The starting design is a 91-residue minibinder modelled against a bacterial metallo-beta-lactamase domain-containing protein.

Target sequence: MWQLPFENYTGELVFLQEGDFIEVGEDRLAVLLTPGHSPGSLSFYAEKEGFVIGGDVLFNGSVGRTDLPGGSFTTLFQSIQTKLFVLPDDTKVYSGHGPVTTIGFEKMNNPYVKLF

Starting binder: MEVPIFEDVDPVLEKLERALERLEERIKSSEGSEEYQSPYEALKPLLKLIRRSKGNEETRHILLYIAAEILIHSGGPLPELKEAIRRFVRR

Predicted starting complex, target first:
């Protein structure tokens, strides 16, 4: 989770929460709360462009680890099911590492969160 | 999520642009290219949005923070770039 590590920090903070939008002209990222790896984990959905950026939430064939303080697999599972798997199947999923994947592919194939 | 506001983000943007170039180079070389696909594809649209948000510094900071988080949490071999970003922030 991002902390206040930056030396040129002005002392101001901007809060992002579920339901916020980050808007640039006609484009926007929807802010989704997707806890499980950490209580404050967020994902960012670009509906027009058809992608979602999930940090340590959903990967190709894997999920974020949940064994650190504040983590919960049950919570992560619910986040993925209720926030990500409801997006269109062709939505690309981007993370900090690994191959690109899609919501549809992970719904069918992800060994941690698929439902048979 | 709390996003800190900084006085000057252009040097961070320059480092993120170099990160995209290095990721592209690694993908072209085919060595470990699969590991870099997600961060590369995430940064491309983010940098485009960051450039288009000039004049709206709050939005620029938010987008830069998202992009930096992708790079910091990438498991890939970008340690020199991560360190450069950290050094800039720690100044």
């Amino acid at each position: 989770m991002w902390q206040l590590p930056f030396e040129n920090y002005t002392g101001e903070l901007v809060f992002l929460q579920e339901g916020d939008f980050i808007e640039v002209g006609e484009d926007r990222l929807a802010v989704l709360l997707t806890p499980g790896h950490s209580p404050g984990s967020l994902s960012f959905y670009a509906e027009k462009e058809g992608f979602v950026i999930g940090g340590d939430v959903l990967f190709n064939g894997s999920v974020g680890r949940t064994d650190l303080p504040g983590g919960s697999f049950t919570t992560l599972f619910q986040s993925i099911q209720t926030k990500l798997f409801v997006l269109p199947d062709d939505t690309k999923v981007y993370s900090g590492h690994g191959p690109v994947t899609t919501i549809g592919f992970e719904k069918m194939n992800n060994p941690y969160v698929k439902l048979f | 999520m709390e996003v800190p506001i900084f006085e000057d983000v252009d040097p961070v943007l320059e480092k993120l642009e170099r990160a995209l170039e290095r990721l592209e180079e690694r993908i072209k070389s085919s060595e470990g290219s699969e590991e870099y696909q997600s961060p590369y594809e995430a940064l491309k649209p983010l940098l485009k949005l960051i450039r288009r948000s000039k004049g709206n510094e709050e939005t620029r900071h938010i987008l830069l923070y998202i992009a930096a988080e992708i790079l910091i949490h990438s498991g890939g071999p970008l340690p020199e770039l991560k360190e450069a970003i950290r050094r800039f922030v720690r100044r």

The binder's opening strand and the loop after it form backbone hydrogen bonds along target residues 8 to 16. Helix 2 runs from the target's Gly96–Pro99 loop across Tyr94, Phe51 and Ile53 to Val24 and Asp27, while helix 3 covers target Val14, Leu16, Ile22 and Phe44. All structures and binding effects described here are computed, not measured.

## Round 1

A42T/R52K/R90L seems, by prediction, to hurt binding. In helix 2, Thr42 gains a hydrogen bond to the target's Gly96 backbone but loses alanine's contact with target Ile53. Lys52 makes salt bridges with target Asp27 and Glu49 while giving up Val24, and binder Leu90 finds no steady partner. The new polar contacts may not repay the lost packing. The starting design stays.

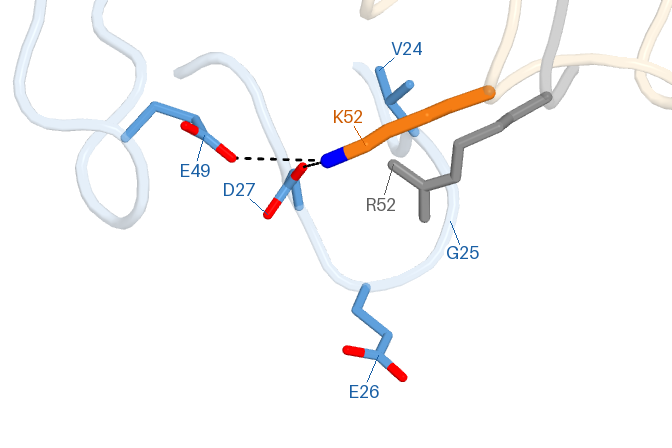
R52K near target Val24, Asp27 and Glu49, with the old side chain gray, the new one orange and target residues blue. Throughout, dashed lines are the polar contacts of just the one model drawn; the text counts only contacts that most of the models share.

## Round 2

With E35I/E41M, predicted affinity is roughly preserved. In helix 2, Ile35 loses contact with target His97 but keeps the backbone hydrogen bond to Gly98, which needs no particular side chain. Met41 lies against target Tyr94 and Val100 as glutamate did, suggesting that charge matters little there. Neither edit is kept.

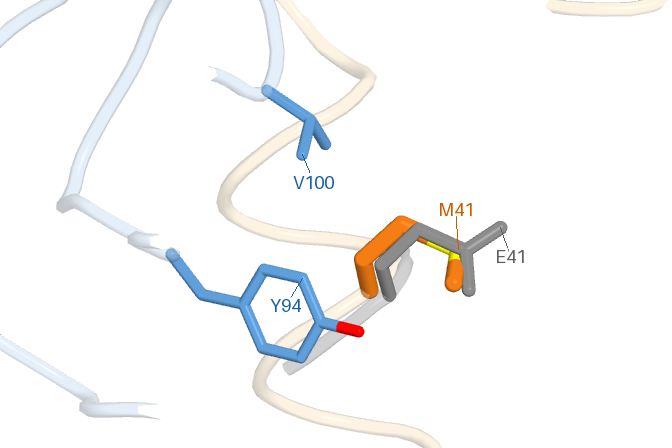
E41M beside target Tyr94 and Val100.

## Round 3

F6L/Y36Q/Y65N makes predicted binding much weaker. The binder shifts, and Leu6, in its first loop, holds none of phenylalanine's contacts with target Phe6, Asn8 and Tyr9. Binder Gln36 has no steady partner, Asn65 in helix 3 meets target Phe6, and binder Met1 leaves target Leu16. No single edit can be blamed, and all are discarded.

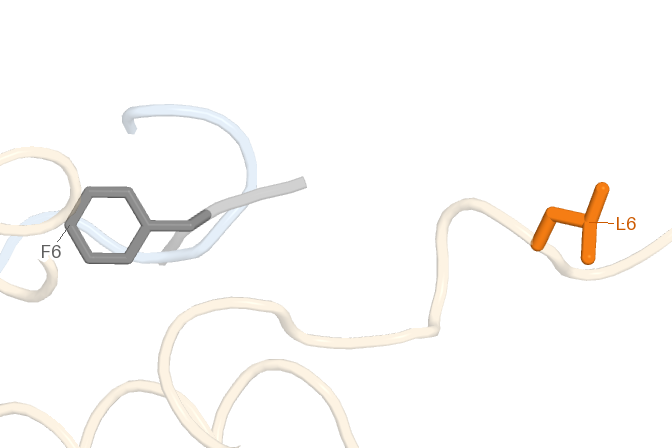
F6L, with the old binder laid onto the new pose and no target residue close enough to draw.

## Round 4

The binder with E35H/S38N/R90F should bind far less avidly than the best design so far. Binder Ser38 had hydrogen-bonded to the backbone of target Gly98 and Pro99; now neither Asn38 nor His35 holds that loop. Asparagine may be too large for so close an approach. Binder Phe90 reaches target Trp2, but the set is dropped.

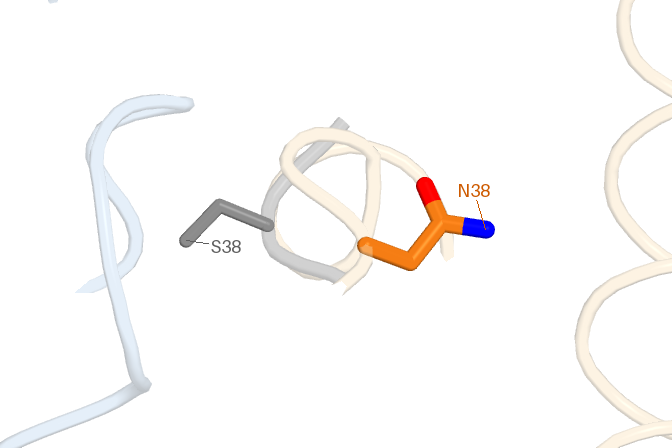
S38N, with the old binder laid onto the new pose and no target residue near enough to show.

## Round 5

A42V/H73R produces weaker binding in the model. Arg73, in helix 3, gains a salt bridge with target Asp56. Val42, like threonine earlier, keeps target Tyr94 but loses Ile53, and binder Glu35 loses its bond to target Gly98. A branched side chain at 42 may push helix 2 out of place. The starting design remains.

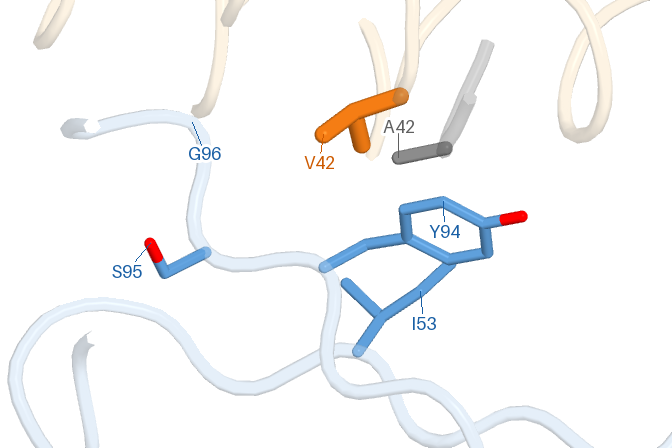
A42V among target Ile53, Tyr94, Ser95 and Gly96.

## Round 6

E7S/S38M/P39T appears to harm predicted binding. Binder Ser7 adds a backbone hydrogen bond with target Asn8. In helix 2, however, Met38 touches target Gly98 without serine's hydrogen bonds, and Thr39 loses proline's contacts with target Gly96 and His97. A looser hold on this loop is a plausible cause, and the edits are set aside.

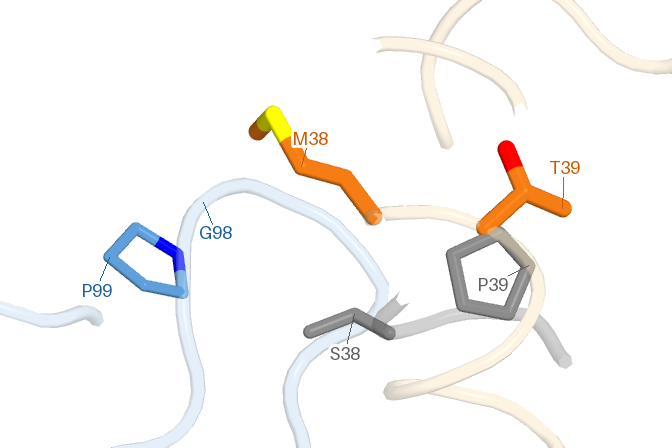
S38M and P39T near target Gly98 and Pro99, with the old binder laid onto the new pose.

## Round 7

Under E7S/P39N/V89I, computed affinity slips. Binder Ser7 again bonds to target Asn8, but Asn39 only grazes target Gly96, and Ile89 in helix 4 loses valine's contact with target Pro5. Polar asparagine may be a poor substitute for proline's nonpolar ring. Nothing is carried forward.

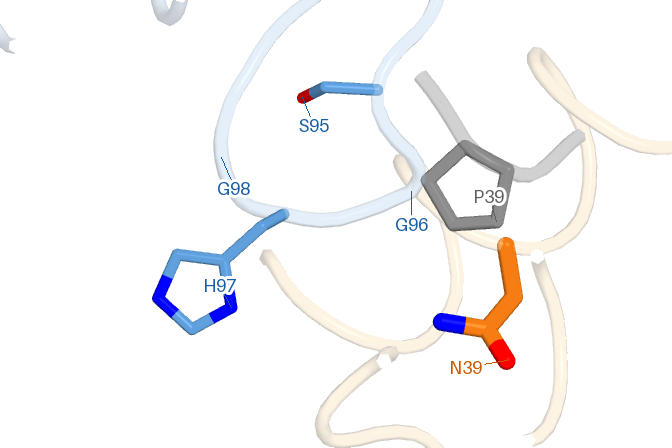
P39N beside target Ser95, Gly96, His97 and Gly98.

## Round 8

E2K/L46F/L49I makes expected binding far weaker. The complex cannot be modelled reliably, so the new contacts are unknown. Previously, binder Glu2 rested on target Leu13 and Phe15, Leu46 on Ile53, and Leu49 on Val24, Asp27 and Leu29. Enlarging one leucine and reshaping the other could spoil the fit of helix 2. The set is dropped.

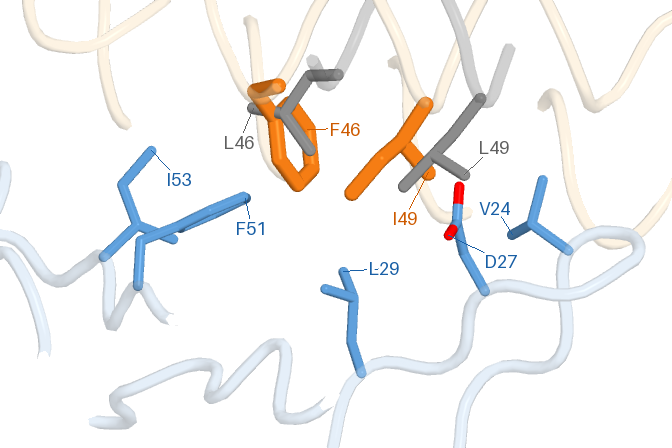
L49I and L46F with target Val24, Asp27, Leu29, Phe51 and Ile53.

## Round 9

The binder with F6W/A42V/E69F is expected to bind much less avidly than the best design so far. Again its placement is too uncertain to read contacts. Bulky rings enter the first loop and helix 3, and valine may crowd position 42, but their effects cannot be separated. The starting design stays.

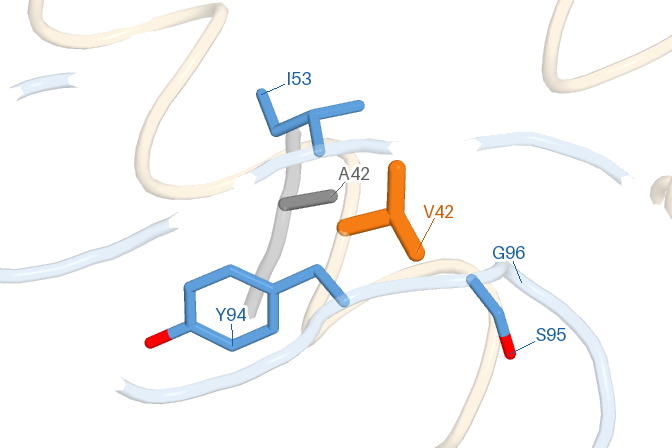
A42V near target Ile53, Tyr94, Ser95 and Gly96.

## Round 10

F6L/S53A yields tighter predicted binding. Binder Leu6 keeps target Asn8 and Tyr9 while releasing target Phe6. Ala53, in helix 2, still touches target Val24, a nonpolar neighbor that may suit it better than serine, and binder Val3 now nestles against target Val14. Leucine at 6 is evidently compatible with this pose, despite round 3. Both edits are carried forward in the new best design so far.

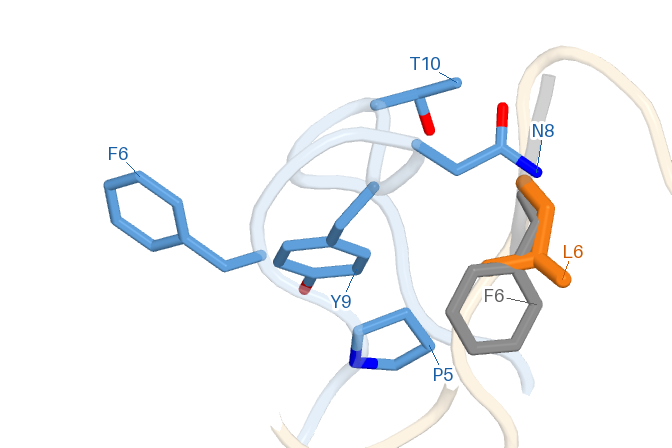
F6L beside target Pro5, Phe6, Asn8, Tyr9 and Thr10.

## Round 11

The prediction is that L6Y/E58R/H73E hurts binding. Binder Tyr6 adds a contact with target Pro5, and Arg58 in helix 3 trades packing against target Val14 for a salt bridge with Glu12. Binder Glu73 brings a negative charge close to target Asp56, a likely source of repulsion. The round 10 design stands.

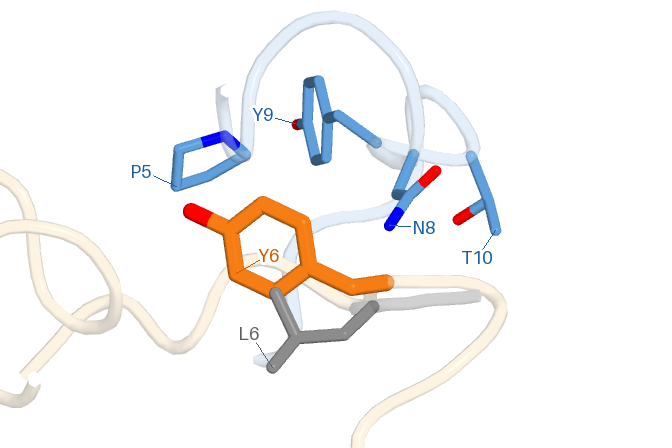
L6Y near target Pro5, Asn8, Tyr9 and Thr10.

## Round 12

With P39L/R52K/E83R, modelled affinity falls sharply. Binder Leu39 only brushes target Gly96, and Glu35 loses its bond to target Gly98. Yet Lys52 retains target Val24 and Asp27, and position 83 in helix 4 has no steady partner before or after. The contacts do not explain so large a drop. The edits are discarded.

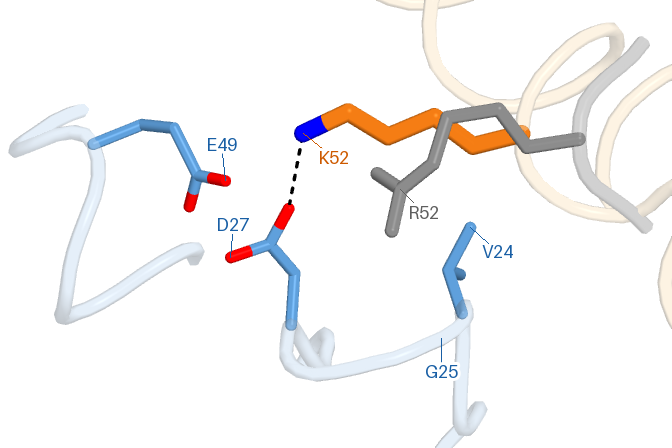
R52K with target Val24, Asp27 and Glu49.

## Round 13

E2R/S38G/G75D weakens computed binding. Binder Arg2 keeps glutamate's contacts with target Leu13 and Phe15, and Asp75, in the loop after helix 3, hydrogen-bonds to target His97. Gly38 loses serine's bonds to target Ser95, Gly98 and Pro99. Since smaller and larger replacements both lose such bonds, serine's size and hydroxyl probably matter together. The round 10 design remains.

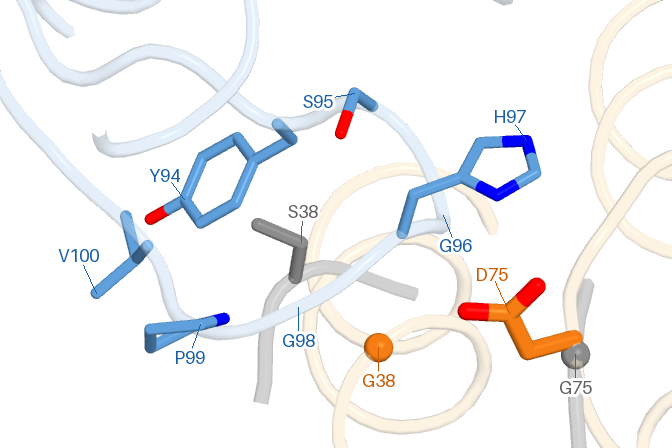
S38G and G75D along the target stretch from Tyr94 to Val100.

## Round 14

The binder with M1G/E7Y/F88Q should bind far less avidly than the best design so far. Gly1 loses methionine's contacts with target Leu16, Leu42 and Phe44, the pose moves, and binder Val3 unpairs from target Val14. Binder Tyr7 exchanges a backbone bond with target Asn8 for contact with target Glu7, while Gln88 has no steady partner. Methionine probably helps anchor the strand. None is kept.

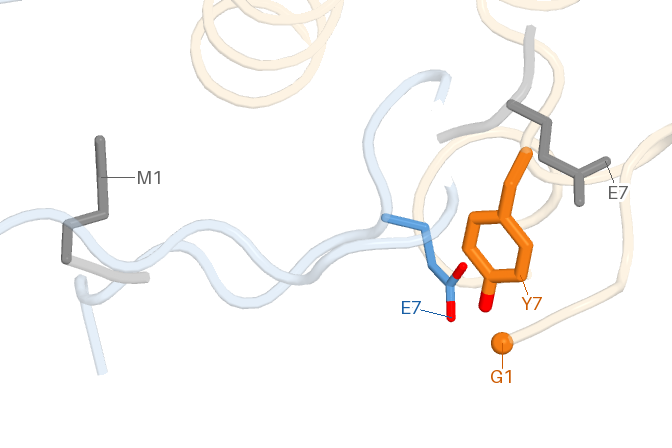
M1G and E7Y with target Glu7, the old binder laid onto the new pose.

## Round 15

E2I/I5P produces much weaker predicted binding. Binder Ile5 had formed backbone hydrogen bonds with target Thr10 and Glu12 and leaned on Val14. Pro5 keeps none of this, probably in part because proline has no backbone NH to donate. The binder shifts, and its Ile2 retains target Leu13 but not Phe15. Both edits are dropped.

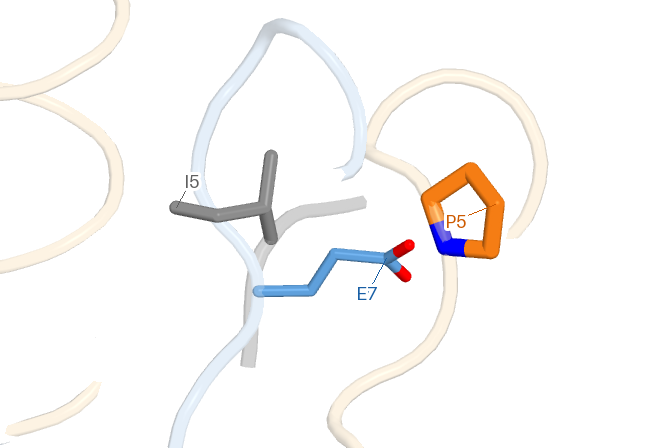
I5P with target Glu7, the old binder laid onto the new pose.

## Round 16

G75D/R91Q seems to impair binding in the model. Binder Asp75 finds no steady partner this time, and the terminal Gln91 only skims target Asn8. Binder Ser38 gains a bond to target Ser95 but loses Tyr94 and Pro99. Replacing the flexible glycine may disturb this region indirectly. The round 10 design stays.

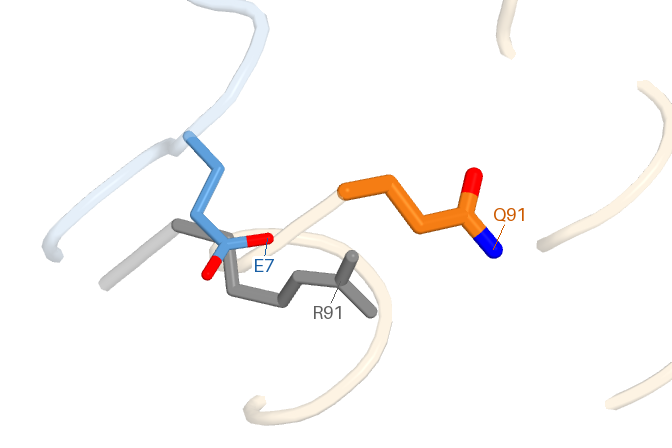
R91Q with target Glu7, the old binder laid onto the new pose.

## Round 17

With P39L/P45A/R52K, predicted affinity climbs. In helix 2, Leu39 rests against target Gly96, Ala45 reaches Tyr94 as well as Phe51, and Lys52 keeps the Asp27 salt bridge. Binder Ser38 gains hydrogen bonds to target Ser95 and Gly96. Removing a mid-helix proline may let the helix settle. Round 12 shared P39L and R52K, so P45A is a tempting explanation, but that round also carried E83R. All three edits are kept.

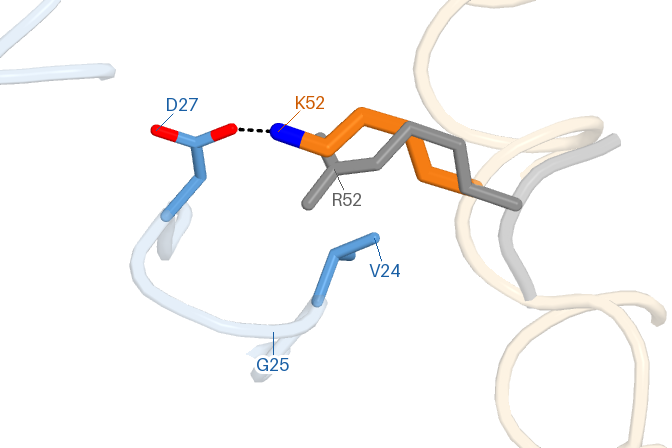
R52K near target Val24, Gly25 and Asp27.

## The resulting design

The best design overall carries F6L/P39L/P45A/R52K/S53A. Its interface is modelled with confidence, and it is predicted to bind far better than the start.

Final binder: MEVPILEDVDPVLEKLERALERLEERIKSSEGSEEYQSLYEALKALLKLIRKAKGNEETRHILLYIAAEILIHSGGPLPELKEAIRRFVRR

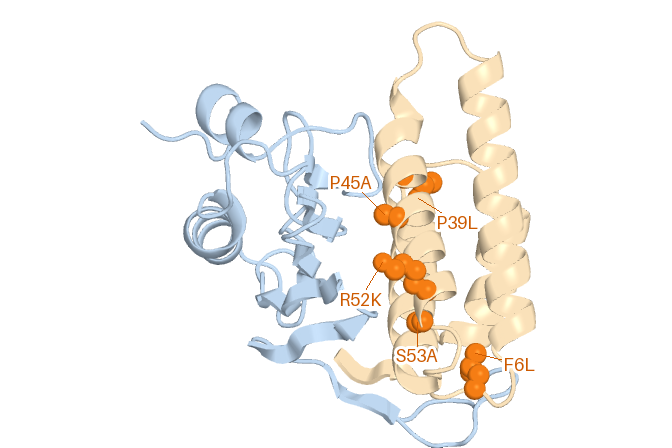
The final complex, with the target pale blue, the binder pale orange and side chains that differ from the start as orange spheres.

## What the target wants

The predictions favor a binder whose opening segment stays paired with the target: a long nonpolar Met1 against target Leu16, Leu42 and Phe44, free backbone hydrogen-bonding groups at 3 and 5, and leucine at 6 beside target Asn8 and Tyr9. Binder Leu46, Leu49, Ile62, Leu63, Ile66 and Ile70 supply the nonpolar center, though only the first two were varied.

Along helix 2, the favored pattern is serine at 38 for the target's Ser95–Gly98 backbone, small alanines at 42, 45 and 53, and a positive charge at 52 for target Asp27. Leucine can serve at 39, and positions 35 and 41 appear tolerant.

Because edits came in groups, the warnings are inferences. The predictions disfavor glycine at 1, proline at 5, replacing Ser38, branching at 42, and acidic residues at 73 or 75. They also suggest that an extra salt bridge is a poor trade for an established fit.